User: How does a nanobody grip a site that combines an exposed strand edge, oily side chains and several positive charges? The target is a TonB family protein from Citrobacter.

Target sequence: MESNQPKLLASAFPTYPYYAVANRIEGFVEVKYDIGSDGRISKVWIMKSEPQHLFDSSVISAMSKWRYEKDKPTRGMTKNIKFKLRHL

Starting nanobody: QVQLQESGGGLVQAGGSLRLSCAASGSIFNIEYMGWYRQAPGKEREFVATISSGGSTNYADSVKGRFTISRDNAKNTVYLQMNSLKPEDTAVYYCAVLKADSRNEVILTFYWGQGTQVTVSS

Predicted starting complex, target first:
């Protein structure tokens, strides 16, 4: 069975929200999303986020810049984005 | 691990200028964002400016028009040109980087340095 999932051709990474950096907050966002025939993300669902709402907009903003292969519409893609802080 | 070394801080009179530099070394693959934060005595650390690997910038409202961030990707170095300095700009300035790893899942890891003191006298 051949995979017919589109390849990600261009992406952008979320920024780390300023409030979260200042307050040393780590977290994650789990997303589900659909890819349209134009290679753009057509729908996004926040399946889980911790803390709630804090990282969501940064993730959604980055995803709006993602570009996939055209003419391979796909439903139900998933991704987990983790936000970590390291002291040096 | 990422090591960050700030330089360029010091004492300057109001209206003056300083240029901060920060070099990143060590595991420097996939540094997507570089930037600056600052912390005045008795206050929370606050955002100053960021620059992406592609050159896109963002500034805190309090510094727009006076500060300019730039980066040299070949040297993994970020700069902050600070003009028209005010006593309110007095703070320890921290270099910061955001490293993005995306093998199986996306992991964004934030690092910052030890800081450099900027003191603006009236």

Model: A strand edge offers backbone hydrogen bonds, while the side chains around it call for matching shape and charge. Here the binder's CDR3 loop pairs with the target strand from Asn80 to Arg86, and other binder residues meet the target's Phe13 to Val21 stretch. All structures and outcomes here are model predictions, so experiments might show something different. Numbering is sequential along each chain, not by an antibody scheme.

User: Each variant is compared with the parent, the best design so far. What does Leu98Phe + Leu108Ile do in CDR3?

Model: It is a poorer predicted binder. Phe98 adds target Pro14 and Thr15 to leucine's contact with Tyr16, but Ile108 loses target Ile81. Binder Tyr33 also loses its hydrogen bond to the target backbone, although binder Trp112 gains backbone pairing.

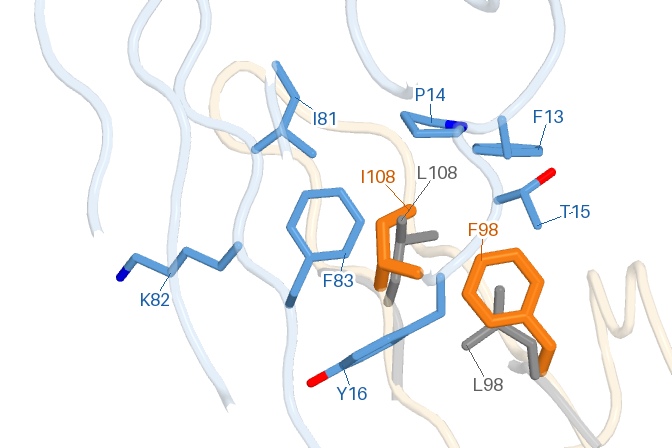
Leu98Phe + Leu108Ile near target Phe13, Tyr16 and Phe83, with old side chains gray, new ones orange and target residues blue. The close-ups each come from a single predicted structure, whose polar contacts are dashed; only those that persist from model to model count as bonds in the text.

User: And Leu98Phe alone?

Model: Predicted binding is weaker. Leu98 rests against target Tyr16, whereas the phenylalanine variant cannot be placed reliably. The ring may lack room in this parent.

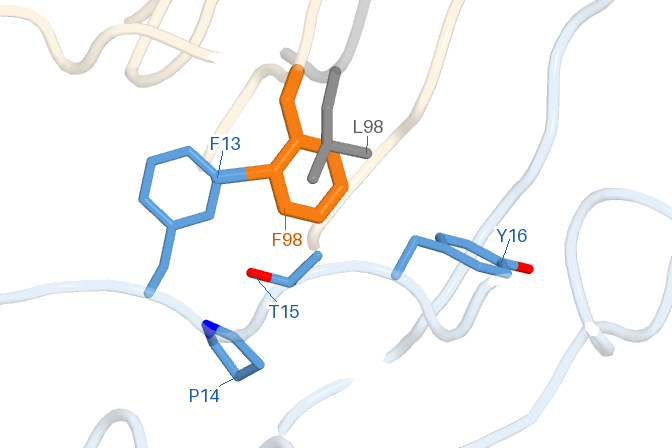
Leu98Phe beside target Phe13 through Tyr16.

User: What about Leu108Ile alone?

Model: This is predicted to bind worse. Backbone bonds to target Lys82 and Lys84 survive, but the Ile81 contact goes. Branching nearer the backbone may fit less well here.

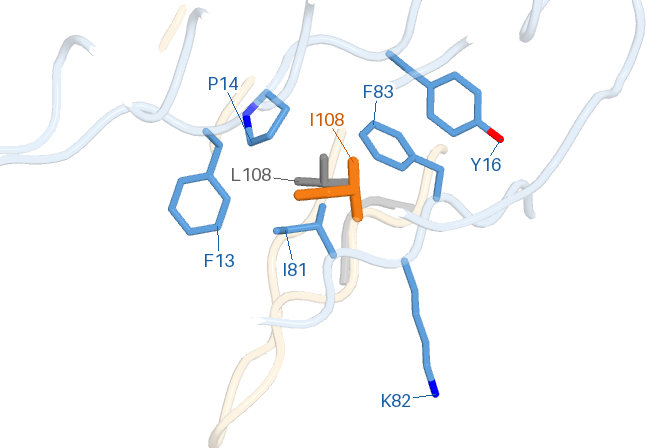
Leu108Ile among target Phe13, Pro14, Ile81 and Phe83.

User: How does Asn58Asp fare in CDR2?

Model: Predicted affinity rises, and this becomes the parent. Asn58 hydrogen-bonds to target Tyr18, while Asp58 has no consistent partner in this model, so the contacts do not explain the gain.

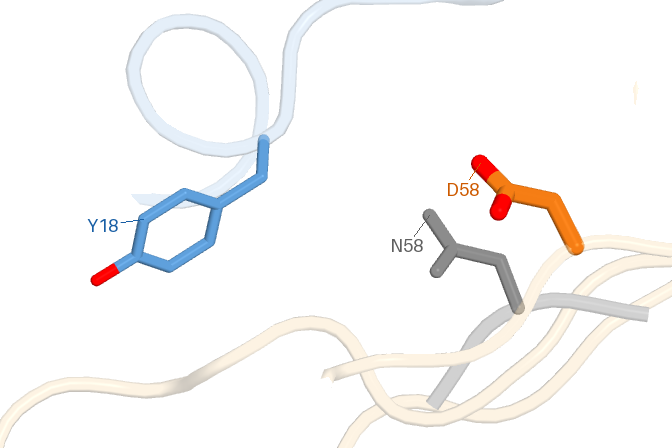
Asn58Asp beside target Tyr18.

User: What does Leu98Phe do in this new parent?

Model: Predicted binding is much weaker. Leucine lies against target Thr15 and Tyr16, and the ring again leaves the complex without a dependable arrangement. Leu98 stays.

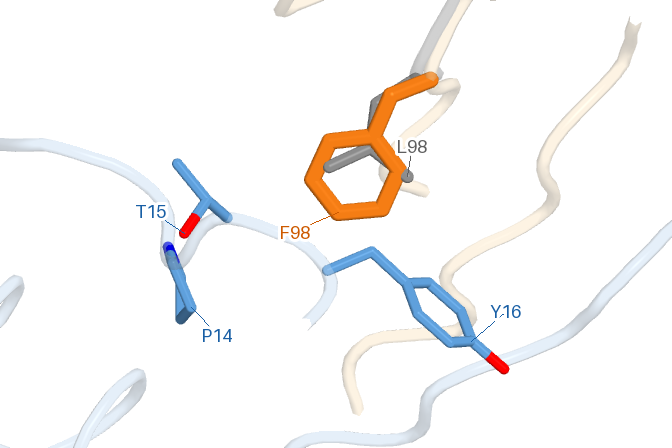
Leu98Phe laid onto the earlier design's pose, near target Pro14, Thr15 and Tyr16.

User: What about Glu32Leu + Leu98Phe + Glu105Asp + Phe110Ala?

Model: This is a better predicted binder, and all four replacements carry forward. Leu32, in CDR1, keeps the contact with target Phe13. Asp105 keeps the salt bridge to target Lys82 but drops the hydrogen bond to Asn80. Ala110 retains its backbone pairing and gives up target Val21, which Phe98 now reaches. Removing one ring plausibly makes room for the other, though no single replacement can take the credit.

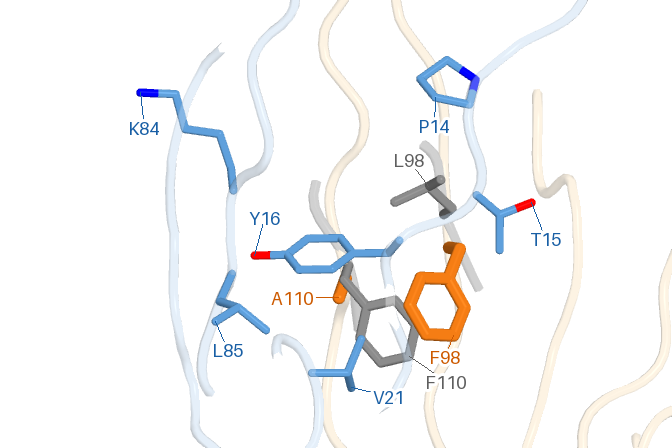
Phe110Ala and Leu98Phe near target Tyr16, Val21 and Leu85.

User: What happens with Val106Pro, in the paired CDR3 strand?

Model: Predicted binding is stronger, so Pro106 joins the parent. Lacking an amide hydrogen, proline gives up the backbone bond to target Asn80, but it keeps the one to Lys82 and still touches Phe13, Lys79 and Ile81. A stiffer loop may repay that loss.

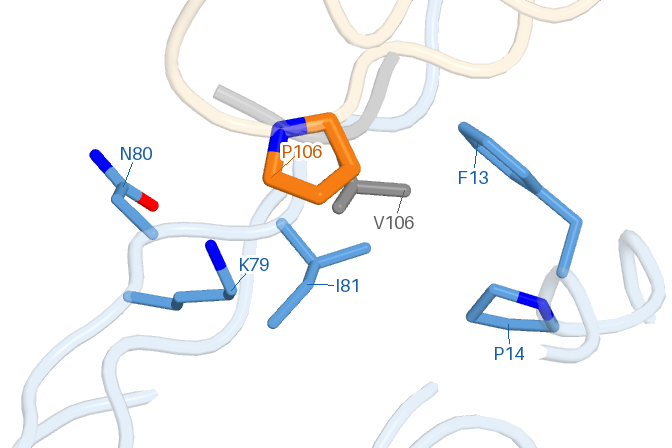
Val106Pro near target Phe13, Lys79, Asn80 and Ile81.

User: And Tyr33Asp + Leu108Ile?

Model: The pair is predicted to bind better and is kept. In CDR1, Asp33 only grazes target Thr15 and lacks tyrosine's hydrogen bond to the Tyr16 backbone. Ile108 trades target Thr15 and Tyr16 for Pro14, staying against Phe13 and Phe83. These contacts offer no clear reason for the gain. Leu108Ile alone was unfavorable earlier, so either Asp33 or the altered surroundings may account for the difference.

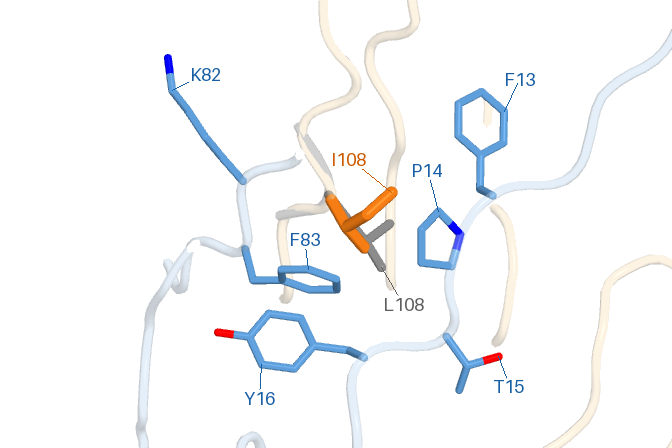
Leu108Ile near target Phe13, Pro14, Tyr16 and Phe83.

User: What comes of Asp33Leu + Ile108Met + Thr109Val + Ala110Phe?

Model: Predicted affinity falls sharply. Leu33 finds no lasting contact, Met108 keeps isoleucine's partners, and Val109 adds target Arg86. Phe110 reclaims target Val21 while binder Phe98 loses it. That suggests the rings compete for space, although the other replacements may contribute.

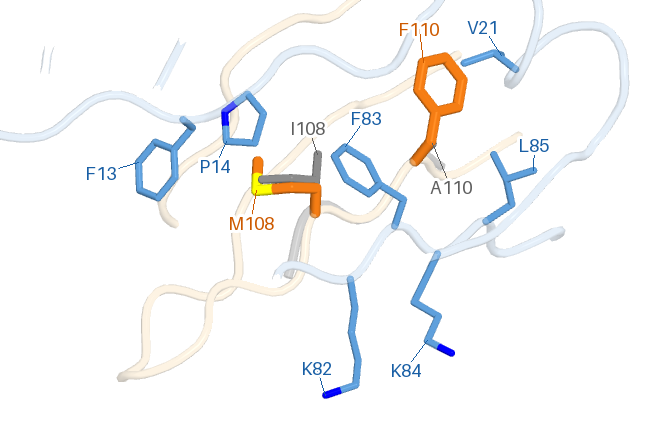
Ile108Met and Ala110Phe near target Phe13, Val21, Phe83 and Leu85.

User: How about Asp33Lys + Asp58Asn + Ile107Leu + Tyr111Phe?

Model: The result is a poorer predicted binder. Lys33 gains a hydrogen bond to target Thr15, and Phe111 adds target Leu88. Leu107 stays against target Lys82 and Lys84, and Asn58 bonds to target Tyr18, as Asp58 does in this parent. Removing two acids and adding a lysine may suit this basic site poorly, but the cause is not isolated.

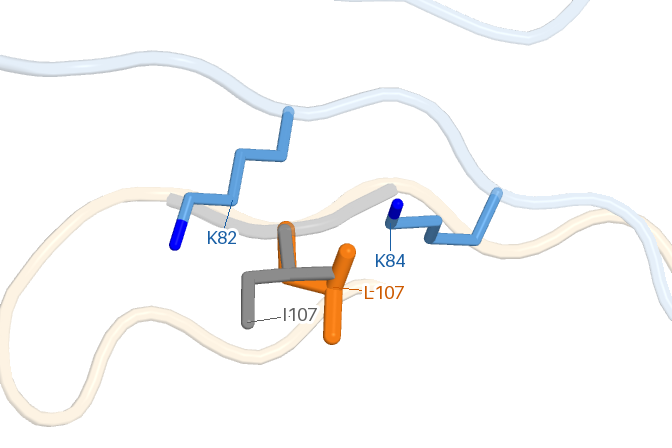
Ile107Leu beside target Lys82 and Lys84.

User: What does Pro106Phe do?

Model: Predicted binding is essentially unchanged, and proline stays. Phenylalanine restores the backbone bond to target Asn80 and reaches Phe13, Trp66 and Lys79 as well as Ile81. Those additions may merely offset the lost rigidity.

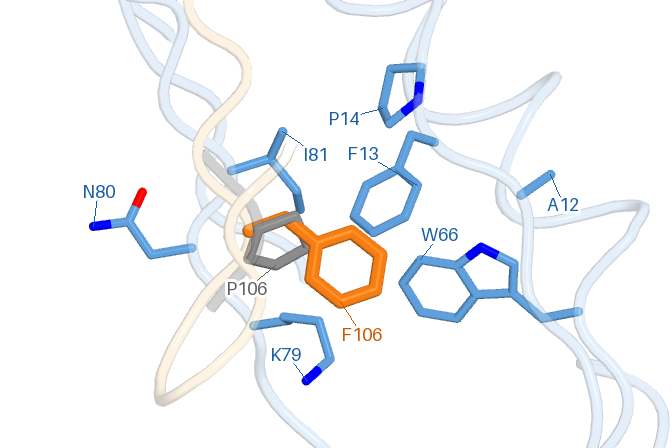
Pro106Phe among target Phe13, Trp66, Lys79 and Ile81.

User: And Thr50Val in CDR2?

Model: Predicted affinity holds about level, so the parent keeps threonine. These similarly shaped side chains both lean on target Tyr18, suggesting that the hydroxyl matters little.

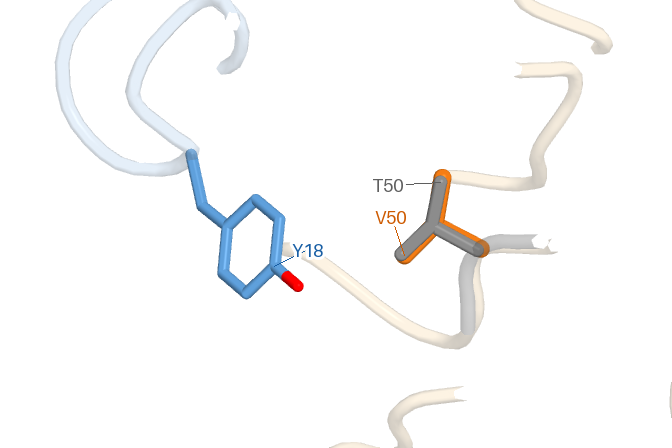
Thr50Val beside target Tyr18.

User: What about Asp105Tyr?

Model: It is predicted to bind worse. In the parent, Asp105 lies against target Lys79 and Asn80 and hydrogen-bonds to the Asn80 backbone. Tyrosine only brushes Asn80, and it removes a negative charge that probably suits the nearby lysines.

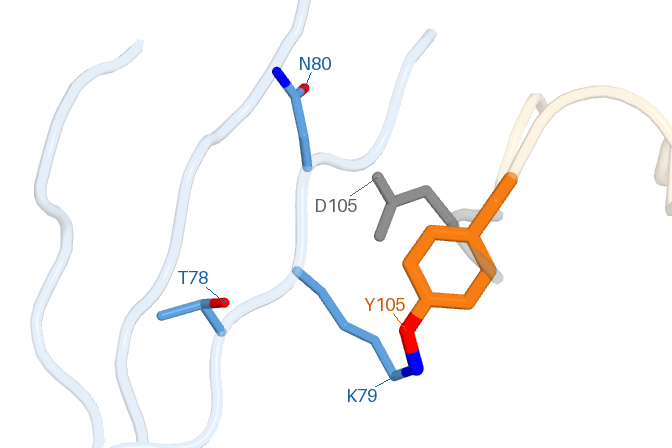
Asp105Tyr near target Thr78, Lys79 and Asn80.

User: How does Asp58Val + Ala100Phe + Pro106Glu + Ala110Tyr fare?

Model: It is a far poorer predicted binder, with no trustworthy bound structure from which to read new contacts. Valine cannot reproduce Asp58's hydrogen bond to target Tyr18, and glutamate removes proline's constraint. Rings also replace the alanines facing target Phe13 and Tyr16. Crowding is plausible, but the effects cannot be separated.

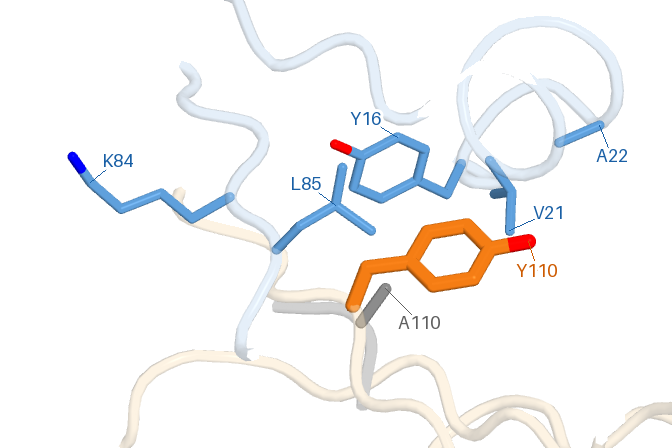
Ala110Tyr laid onto the earlier design's pose, near target Tyr16, Val21 and Leu85.

User: What does Asp105Thr give?

Model: Predicted binding is weaker. Threonine touches target Asn80 and Lys82 but loses Lys79 and the hydrogen bond to the Asn80 backbone. With both a small and a large neutral residue falling short, aspartate's charge or hydrogen bonding probably matters.

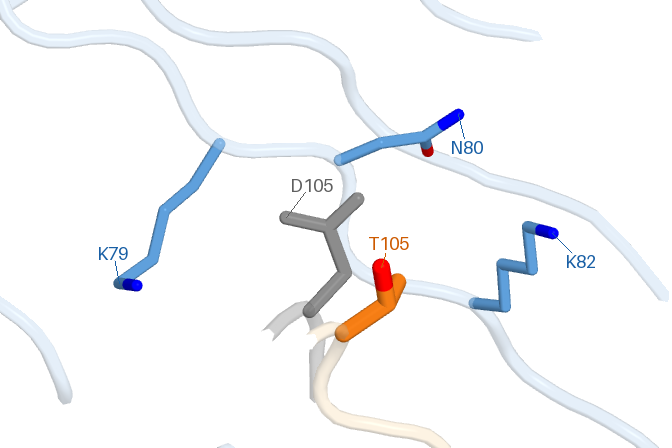
Asp105Thr near target Lys79, Asn80 and Lys82.

User: And Ala110Ile?

Model: Predicted affinity falls steeply. Isoleucine keeps the backbone bonds to target Lys84 and Arg86 and adds a contact with Val21, while binder Trp112 loses target Leu85. This lone replacement supports the inference that position 110 has little spare room once Phe98 is present.

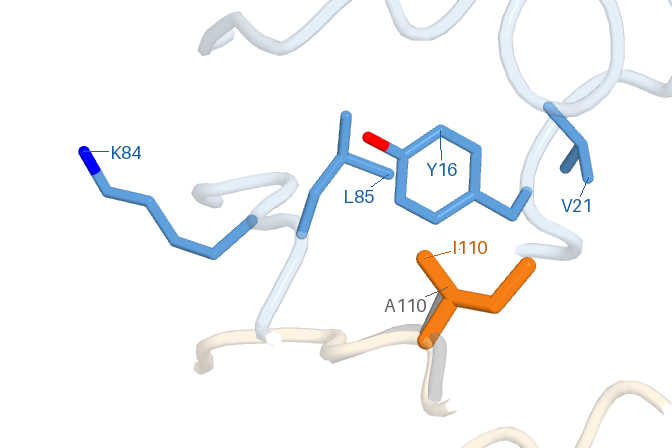
Ala110Ile among target Tyr16, Val21, Lys84 and Leu85.

User: What about Tyr111Glu?

Model: It is predicted to bind about as well as the parent, which stands. Glutamate lies against target Arg86 as tyrosine does, with no salt bridge in the model. Adding an acid near a positive charge does not appear to be enough.

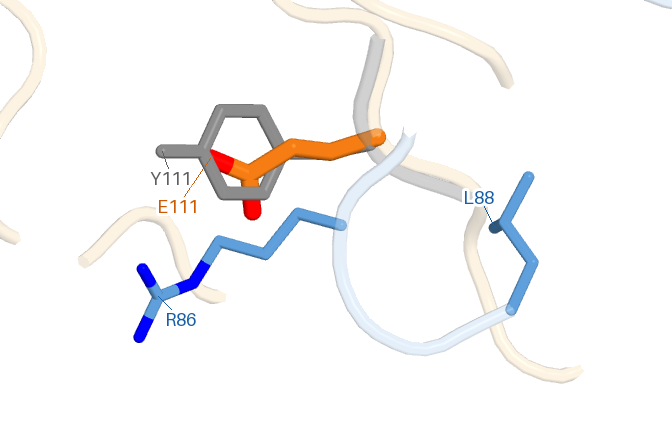
Tyr111Glu near target Arg86 and Leu88.

User: Which design is best overall?

Model: It carries Glu32Leu + Tyr33Asp + Asn58Asp + Leu98Phe + Glu105Asp + Val106Pro + Leu108Ile + Phe110Ala. Its predicted binding is much stronger than the starting nanobody's, and its interface is modelled with confidence.

Final sequence: QVQLQESGGGLVQAGGSLRLSCAASGSIFNILDMGWYRQAPGKEREFVATISSGGSTDYADSVKGRFTISRDNAKNTVYLQMNSLKPEDTAVYYCAVFKADSRNDPIITAYWGQGTQVTVSS

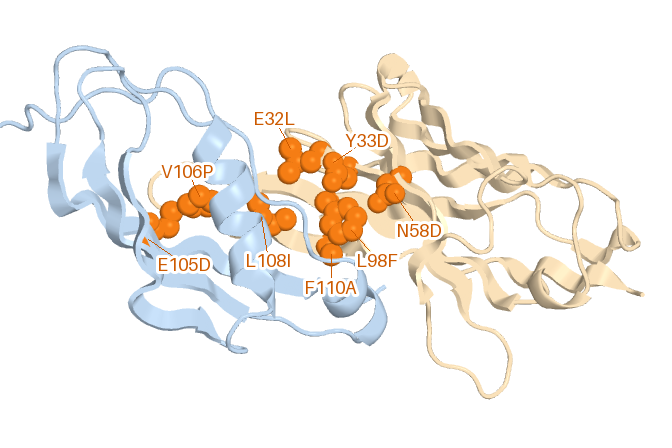
The whole final complex, with the target pale blue, the binder pale orange and side chains that differ from the start as orange spheres.

User: What does this target want from a binder?

Model: The predictions favor a CDR3 strand whose backbone, at binder positions 106, 108 and 110, pairs with target Lys82, Lys84 and Arg86. Proline or phenylalanine serves at 106, and an aliphatic side chain at 108 meets target Phe13, Pro14 and Phe83. Binder Leu32 and Ala100 also cover target Phe13, while binder Tyr37, Phe47 and Thr50 surround target Tyr18.

Near target Tyr16 and Val21, they favor Phe98 together with a small Ala110. Aspartate is preferred at binder positions 58 and 105, and Asp33 is supported only in combination. Positions 50 and 111 tolerate the alternatives tried.

The predictions argue against bulk at 110 alongside Phe98, against neutral replacements at 105, and against judging a replacement by added contacts alone, since its value can depend on its neighbors.